Interviewer: The target is a helix-turn-helix transcriptional regulator from Lactobacillales.

Target sequence: MYTKEGDNINSILKNSSIKRYRQFAGYTQKSLSSELNIPLSTYRQKEQGRTSFSDNEKEKIKAIFSRKIGRVTIDDIFFN

Starting antibody Fv, numbered sequentially along each chain: VH: EVQLLESGGDLIQPGGSLRLSCAASGVTFSNYPASWVRQAPGKGLEWVSIIPAGGKTRYADSVKGRFTISRDNSKNTLYLQMHSLRAEDTAVYYCARFQGPFPFGVWGKGTTVTVSS VL: DIVMTQSPSFLSASVGDRVTITCRASQGDDKFLAWYQQKPGKAPKLLIQAASTLQSGVPSRFSGSGSGTEFTLTISSLQPEDFATYYCQQAGGTKFTFGQGTKVEIK

Folding the sequences together gives this model.
């Protein structure tokens, strides 16, 4: 998979995957960042793809989204 | 082998109420979003409502306040309670479920609702 | 609500033709668009999710592309079994709106 300049298309859509799952789960950036116990500005940077979610953050997000939406995987949220 | 089977479609007068059921076999509704989608005669698909596993139900504006989606995971069954039915609600109603994290990958065969005086 | 507009609404084509169907969302900036095929008297069948991901069992002549507000479904070499109505859908977030459909008919 490649980006726009020969890169994988998933890197372009990466931020929108988690955003859409968050919206479907019923969370704002503020309410999800609060549940994760991270500052809103930090959450925004991570959702925009400027910095990475830690493994612990990814697992917590997976658990939150799975409870609200239904079965989702780390790959579904962060890498698809 | 049929995985989703709708029932409860009928001929009903305007203003009436009707409850549709969708029984699943070979697949489960638990832990997946499930949805109703309708199609009026000769027309396109119209999303009606969705119920996620644990989160907020959602509705198309055309049915808000009149329709209620629900499910009973112990019976592996999805429901659509319809009130204040109108002629424009006449359609085949499909039951659909997410296939994994993706949209409607599992569909029933549909049940027909006709609202006519 | 998001309005999903397909183009064309109707298309006449021959076996072997390359067919392209366009879907435009009135708003949106993500990949959560799905494509469905429906044959008369049958339930819809999911072909493509996330704009470009082909579902298992769907022939490789089907492909999807696009992002933001413009998306396409392409059939590289139309087969007799591909004459059907095709729908796009905004699939994700809070609404799951379908386009009006594109009927593909034999010429």

Designer: The structures and binding effects are all model predictions, and experiments might show something different.

Interviewer: Light F96, in CDR-L3, rests against the target's F24. What does light F96L do?

Designer: It is predicted to destabilize the complex severely, and no reliable binding arrangement emerges. Leucine is still hydrophobic, so the ring's size and flat face are probably what suit this spot beside F24.

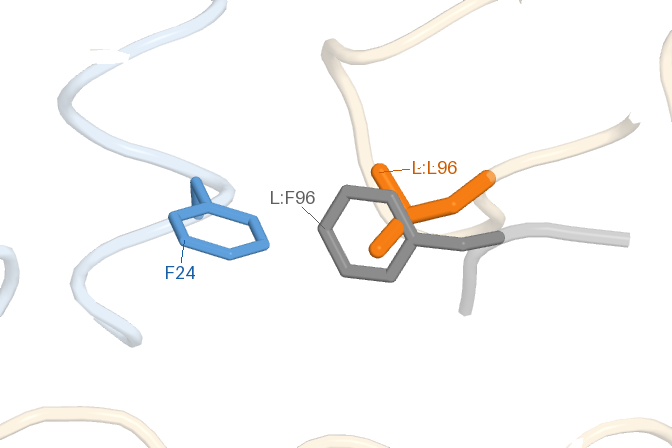
Light F96L beside target F24, with the old side chain gray, the new one orange and target residues blue. Each close-up shows one of several predicted models, with close polar atoms joined by dashes; a bond that most other predictions lack is treated as absent in the text.

Interviewer: In the same loop, light G92 only grazes target R20. What about light G92L?

Designer: By the model, it is about as likely to bind as before. The leucine lies against target R20, Y21 and F24, yet the added contact brings no clear benefit. We keep glycine.

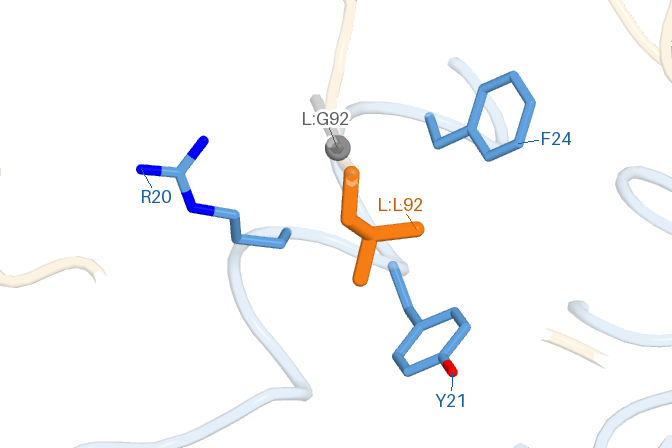
Light G92L with target R20, Y21 and F24.

Interviewer: Heavy K56, in CDR-H2, has no consistent contact with the target. How does heavy K56I fare?

Designer: It is predicted to stabilize the complex, and this becomes the best design so far. Isoleucine makes no lasting contact either, so the contacts don't explain the gain. Removing a positive charge may help, since this loop faces target R67 and K68.

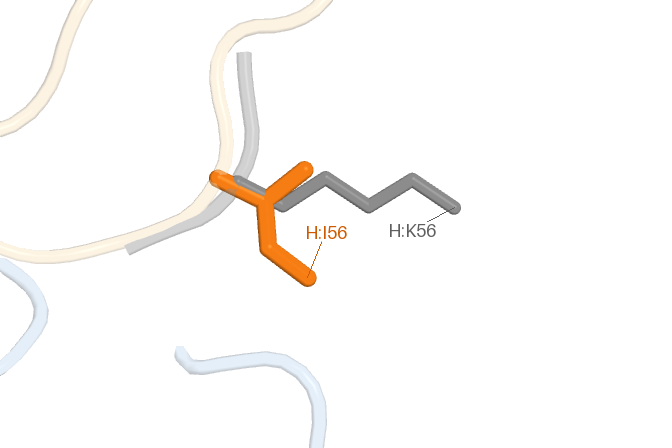
Heavy K56I, with no target residue close enough to be drawn.

Interviewer: Heavy A53 forms a backbone-to-backbone hydrogen bond with target I69. What happens with heavy A53I?

Designer: That design is far less likely to bind, by the model, which cannot place it with confidence. Such a bond needs the two backbones close together, and a bulky, branched side chain may hold them apart. Alanine stays.

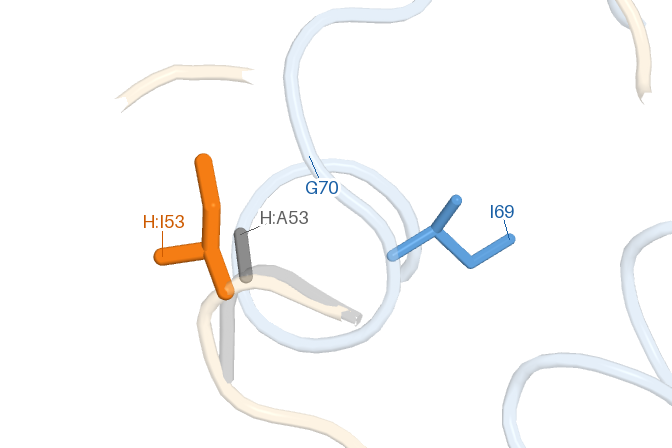
Heavy A53I laid onto the earlier design's pose, with target I69 and G70.

Interviewer: Heavy F102, in CDR-H3, sits against target Y21 and F24. And heavy F102E?

Designer: The prediction is a strong destabilization, with no dependable pose. Glutamate probably cannot replace a ring among these aromatic side chains, and burying its charge would be costly. We keep phenylalanine.

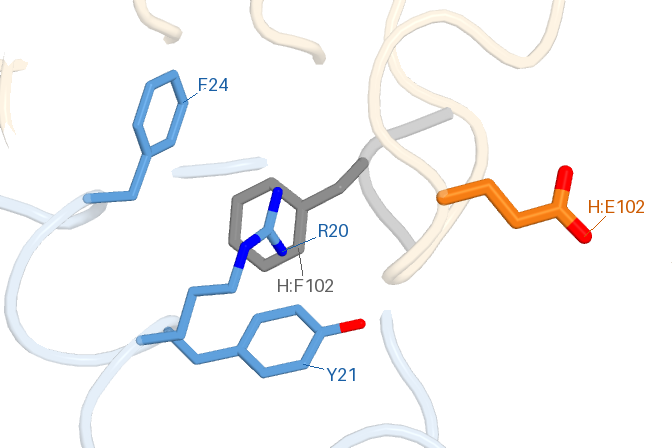
Heavy F102E with target R20, Y21 and F24.

Interviewer: Light F32, in CDR-L1, leans on target R20 and Y21. What comes of light F32V?

Designer: It is less likely to bind, by the model, so we drop it. Valine has no stable contact with the target, and heavy R58 also loses its hydrogen bond to the backbone of target F24. Valine seems too short to cover the surface the ring does.

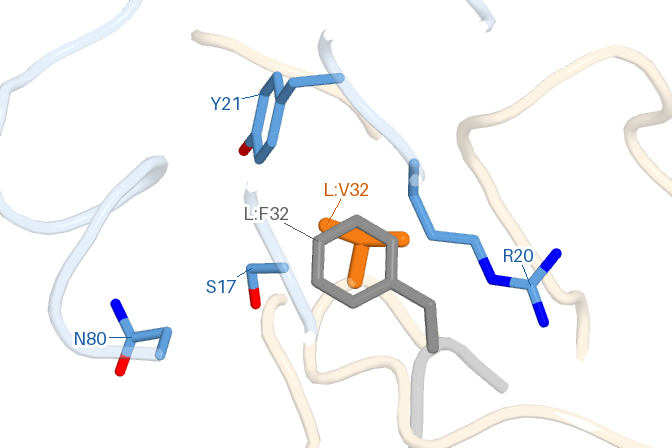
Light F32V with target S17, R20, Y21 and N80.

Interviewer: Consider heavy P52I/R58G with light D30S. Heavy P52 touches target F24 and I69, heavy R58 bonds to the F24 backbone, and light D30 lies against target R20 in a salt bridge.

Designer: Together they are predicted to destabilize the complex greatly, and the model settles on no convincing pose. Glycine cannot supply arginine's side-chain hydrogen bond, which may contribute, but the replacements can't be separated here. None is kept.

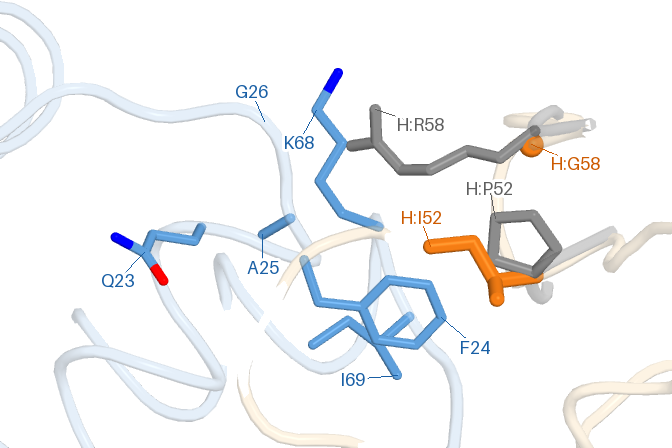
Heavy P52I/R58G laid onto the earlier design's pose, with target Q23, F24, A25, G26, K68 and I69.

Interviewer: What about heavy G55D/R58G with light F32T? Heavy G55 has a backbone bond to target K68, heavy R58 bonds to the F24 backbone, and light F32 covers R20 and Y21.

Designer: Binding is much less likely, by the model, again without a trustworthy arrangement. Shrinking light F32 is already unfavorable on its own, and the heavy replacements could add to that by removing an anchor and stiffening a glycine turn. We discard the set.

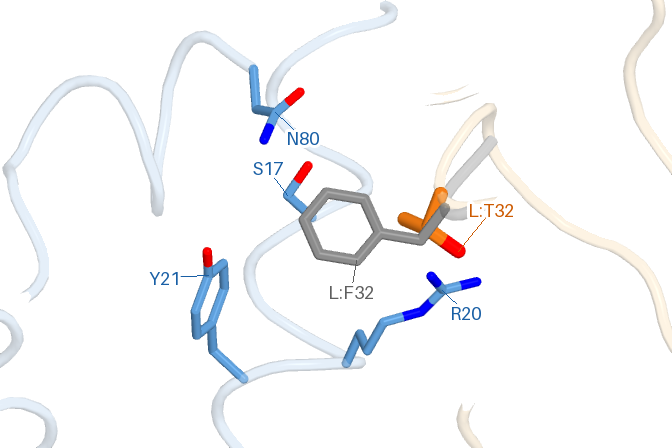
Light F32T laid onto the earlier design's pose, with target S17, R20, Y21 and N80.

Interviewer: Take heavy P52L/G100S with light D30S. Heavy P52 contacts target F24 and I69, heavy G100 has no regular partner, and light D30 has its salt bridge to R20.

Designer: This is predicted to stabilize the complex and is now the best design so far. Heavy L52 still meets F24 and I69, heavy S100 hydrogen-bonds to target D76, and light S30 touches R20 without the salt bridge. The backbone bonds from heavy G54 to R67 and heavy G55 to K68 disappear, as does light F32's contact with Y21. The new hydroxyl and the leucine's fit may outweigh those losses, though neither is tested alone.

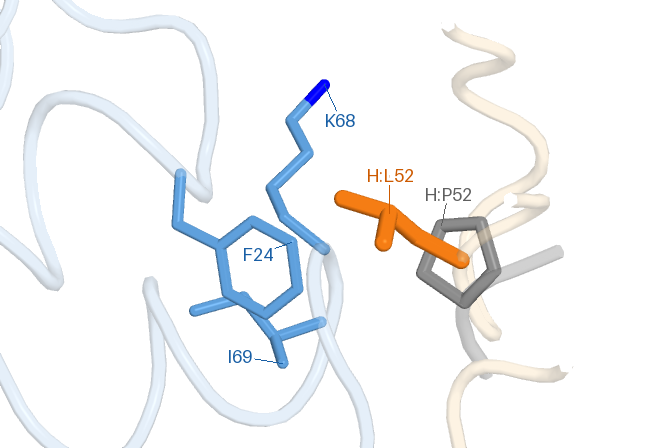
Heavy P52L with target F24, K68 and I69.

Interviewer: Heavy F98, in CDR-H3, presses on target F24. What does heavy F98L do?

Designer: By the model it is more likely to bind, so it joins the best design so far. Leucine keeps the contact with F24, while heavy P33 and I50 lose theirs. A smaller hydrophobic side chain may let F24 settle more comfortably. The same replacement has the opposite predicted effect at light F96, so each side of that ring has its own requirements.

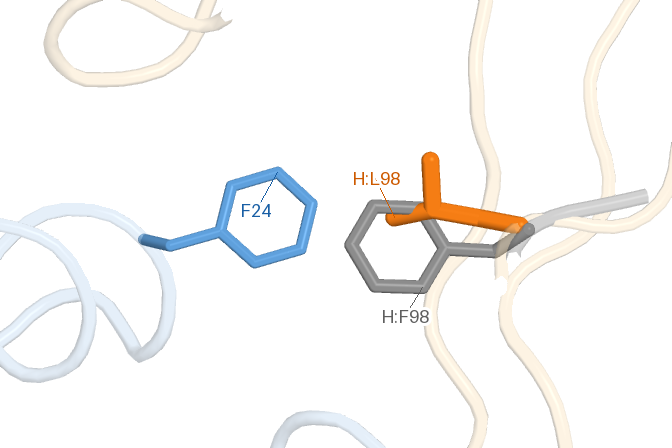
Heavy F98L with target F24.

Interviewer: Now heavy R58G/S100V with light G93E. Heavy R58 bonds to the target's F24 backbone, heavy S100 bonds to Y21 and D76, and light G93 just brushes R20, Q23 and F24.

Designer: A large destabilization is predicted, and we keep none of them. Heavy G58 has no firm contact, heavy V100 touches Y21, V72 and D76 without hydrogen bonds, and light E93 only skims Q23 and F24. Neighboring contacts shift too, with heavy L98 leaving F24. The lost hydrogen bonds are a plausible cause, and every design with heavy R58G so far fares very poorly.

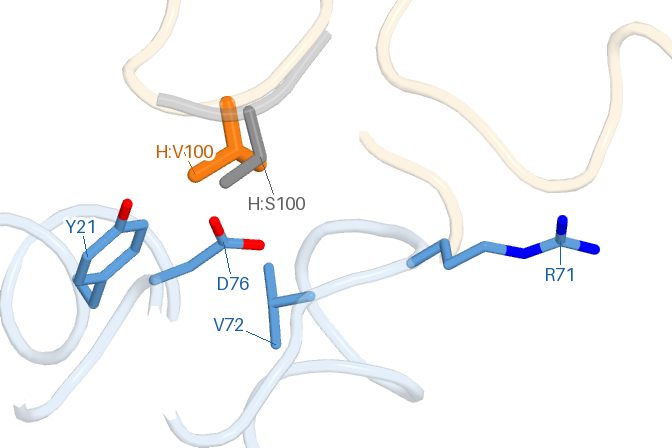
Heavy S100V with target Y21, R71, V72 and D76.

Interviewer: How about heavy I50F with light F32Y/G93S? Heavy I50 now scarcely reaches target F24, light F32 lies on S17 and R20, and light G93 grazes R20, Q23 and F24.

Designer: The model makes this far less likely to bind, so it is set aside. Heavy F50 reaches F24, light Y32 adds a hydrogen bond to S17, and light S93 meets Q23. But heavy R58 loses its bond to F24, and light D29 trades a salt bridge with R20 for a backbone hydrogen bond. The larger side chains may be displacing better interactions.

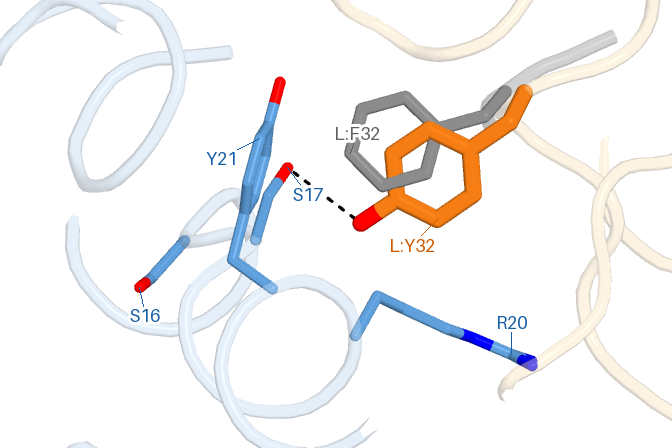
Light F32Y with target S16, S17, R20 and Y21.

Interviewer: Light K95, in CDR-L3, makes no persistent target contact. And light K95S?

Designer: Predicted stability is essentially unchanged, and lysine stays. Serine doesn't engage the target either. Removing a positive charge is apparently not helpful everywhere.

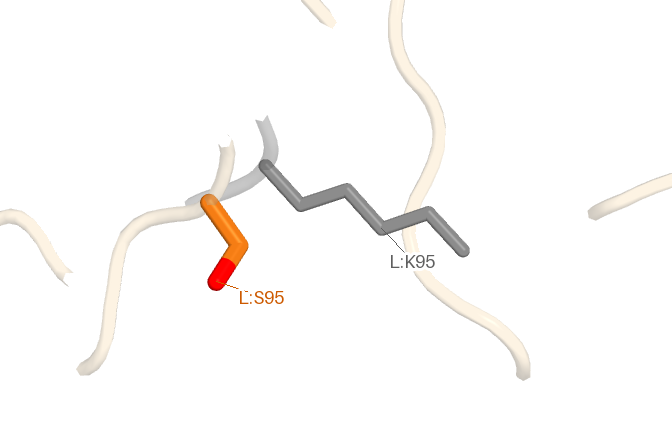
Light K95S, with no target residue near enough to be shown.

Interviewer: Heavy R58 hydrogen-bonds to the backbone of target F24. What does heavy R58M do by itself?

Designer: It is predicted to destabilize the complex and isn't kept. Methionine rests against F24 but cannot donate the hydrogen bond. That suggests hydrophobic contact alone is not enough here.

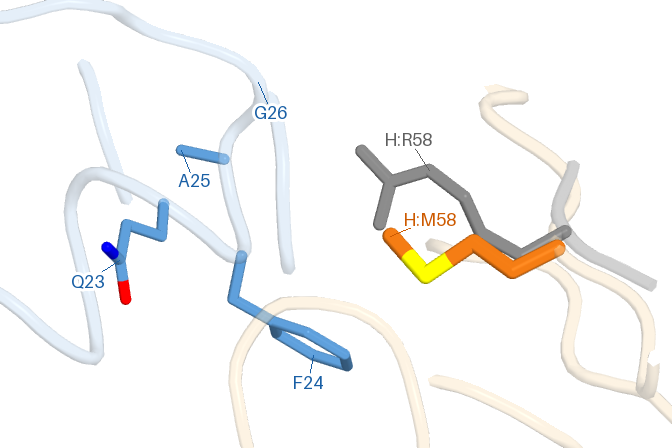
Heavy R58M with target Q23, F24, A25 and G26.

Interviewer: Next is heavy N31Y/F102T with light T94I. Heavy N31 has a backbone bond to target R71, heavy F102 spans R20, Y21 and F24, and light T94 is marginally in touch with Q23 and F24.

Designer: It is much less likely to bind, by the model, and we leave it. Heavy Y31 lies against R71 without the backbone bond, heavy T102 has no sustained contact, and light I94 remains marginal. Heavy P101 moves onto Y21 and F24, while heavy S100 loses D76. Removing the F102 ring is a likely contributor, given F102E, though it isn't isolated here.

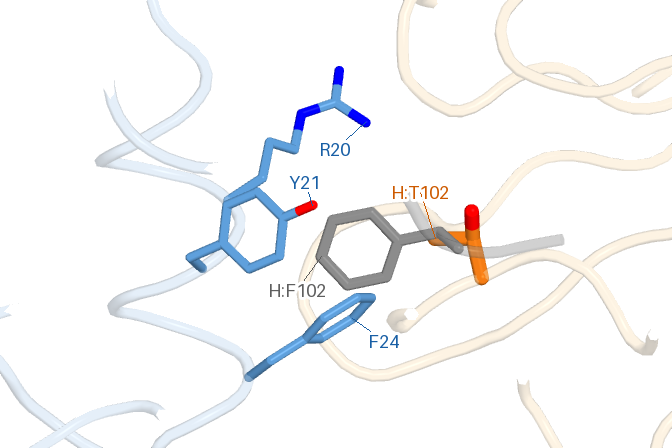
Heavy F102T with target R20, Y21 and F24.

Interviewer: What of heavy A34V/R58Y with light G93D? Heavy A34 has no settled target contact, heavy R58 bonds to the F24 backbone, and light G93 lightly brushes R20, Q23 and F24.

Designer: The combination is predicted to stabilize the complex, making it the best design so far. Heavy Y58 keeps the bond to the F24 backbone and also rests against that residue. Light D93 hydrogen-bonds to Q23, heavy I50 regains F24, and heavy V34 still doesn't engage the target. Tyrosine offers both a donor and a broad surface, which may be why it suits the site, but the credit belongs to the set.

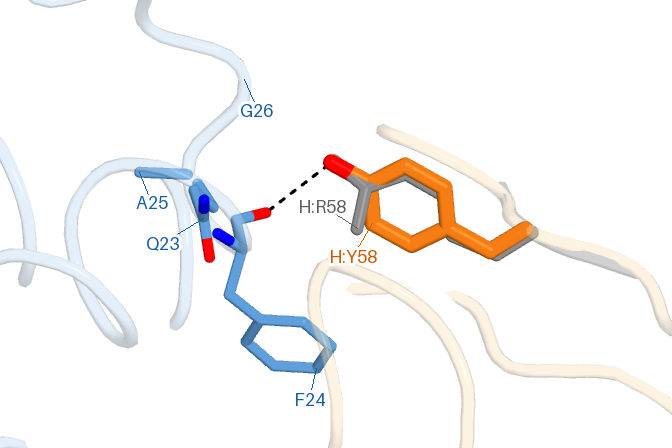
Heavy R58Y with target Q23, F24, A25 and G26.

Interviewer: Consider heavy Y32K/F102Q with light S30R. Heavy Y32 lies against target R71, heavy F102 covers R20, Y21 and F24, and light S30 by now has no regular contact.

Designer: The model rates it less likely to bind, so it goes no further. None of the new side chains holds on to the target. Heavy I56 picks up A25 and K68, and heavy Y58 bonds to the Q23 backbone, but heavy S100 loses its bond to Y21. The missing rings probably matter, and extra positive charge may suit this arginine-rich surface poorly.

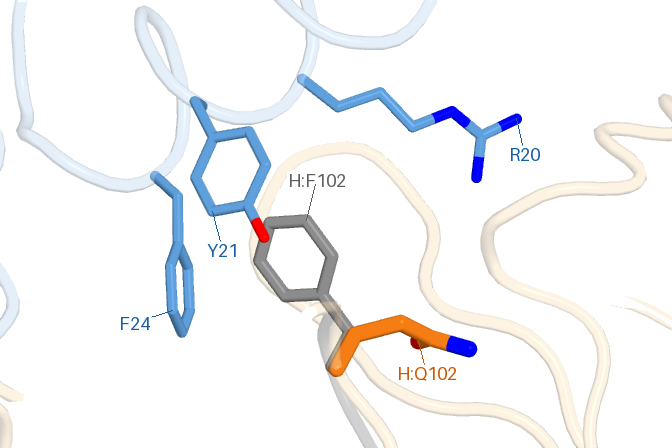
Heavy F102Q with target R20, Y21 and F24.

Interviewer: And heavy Y32F/L52F with light F32Y? Heavy Y32 contacts target R71, heavy L52 contacts F24 and I69, and light F32 contacts S17, R20 and N80.

Designer: They are predicted to destabilize the complex substantially. Heavy F32 hardly reaches R71, heavy F52 still meets F24 and I69, and light Y32 bonds to the S17 backbone but leaves N80. Despite some gains nearby, heavy N31 loses its bond to R71, and heavy I50 and L98 come off F24. The larger ring at heavy 52 may crowd the site, although light F32Y is also shared with an earlier unfavorable design.

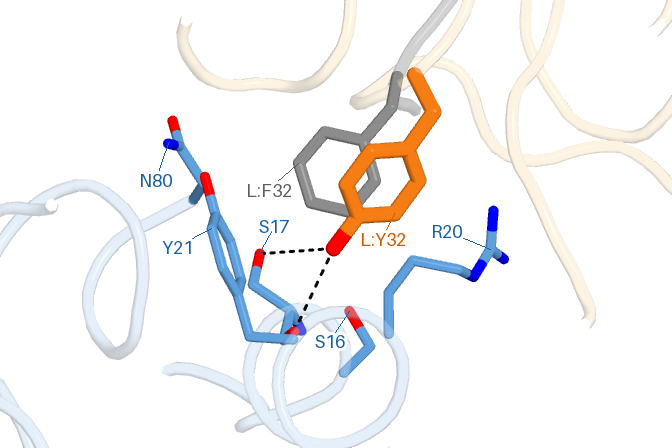
Light F32Y with target S16, S17, R20, Y21 and N80.

Interviewer: Which design is best overall?

Designer: The one carrying heavy A34V/P52L/K56I/R58Y/F98L/G100S and light D30S/G93D. By the model, it is far more likely to bind than the starting antibody, and its interface is predicted with confidence.

Final sequence: VH: EVQLLESGGDLIQPGGSLRLSCAASGVTFSNYPVSWVRQAPGKGLEWVSIILAGGITYYADSVKGRFTISRDNSKNTLYLQMHSLRAEDTAVYYCARLQSPFPFGVWGKGTTVTVSS VL: DIVMTQSPSFLSASVGDRVTITCRASQGDSKFLAWYQQKPGKAPKLLIQAASTLQSGVPSRFSGSGSGTEFTLTISSLQPEDFATYYCQQAGDTKFTFGQGTKVEIK

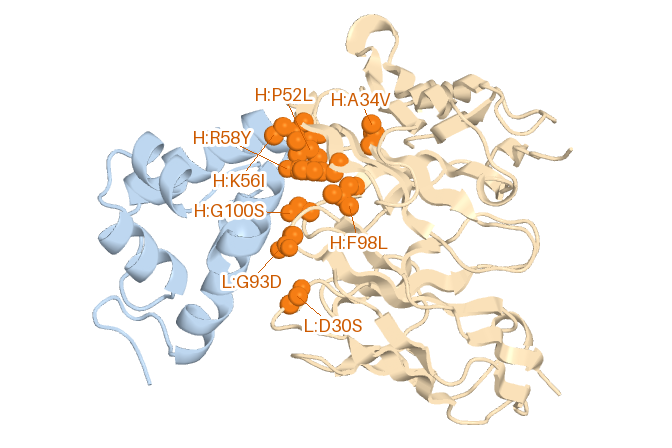
The whole final complex, with the target pale blue, the binder pale orange and side chains that differ from the start as orange spheres.

Interviewer: So what does this target want from a binder?

Designer: The predictions favor a well-fitted hydrophobic pocket around target F24, with rings at light 96 and heavy 102, leucine at heavy 98, and heavy I50 and L52 alongside. They favor a hydrogen-bond donor at heavy 58 for the F24 backbone, with tyrosine in the best combination, and phenylalanine at light 32 against target S17 and R20.

Around that core, heavy N31, A53 and G54 bond backbone to backbone with target R71, I69 and K68, and heavy 53 appears to need a small side chain. Isoleucine is preferred to lysine at heavy 56. The favored design also pairs heavy S100 with target Y21 and D76, light D93 with Q23, and light D29 with R20, though none of these is tested alone.

The predictions argue against small or polar substitutes for the key rings, and against losing the donor at heavy 58. Combinations that put new rings at heavy 50 or 52 and tyrosine at light 32 are also disfavored. Extra contact alone is no reason to expect stronger binding, especially when it displaces an existing hydrogen bond or salt bridge.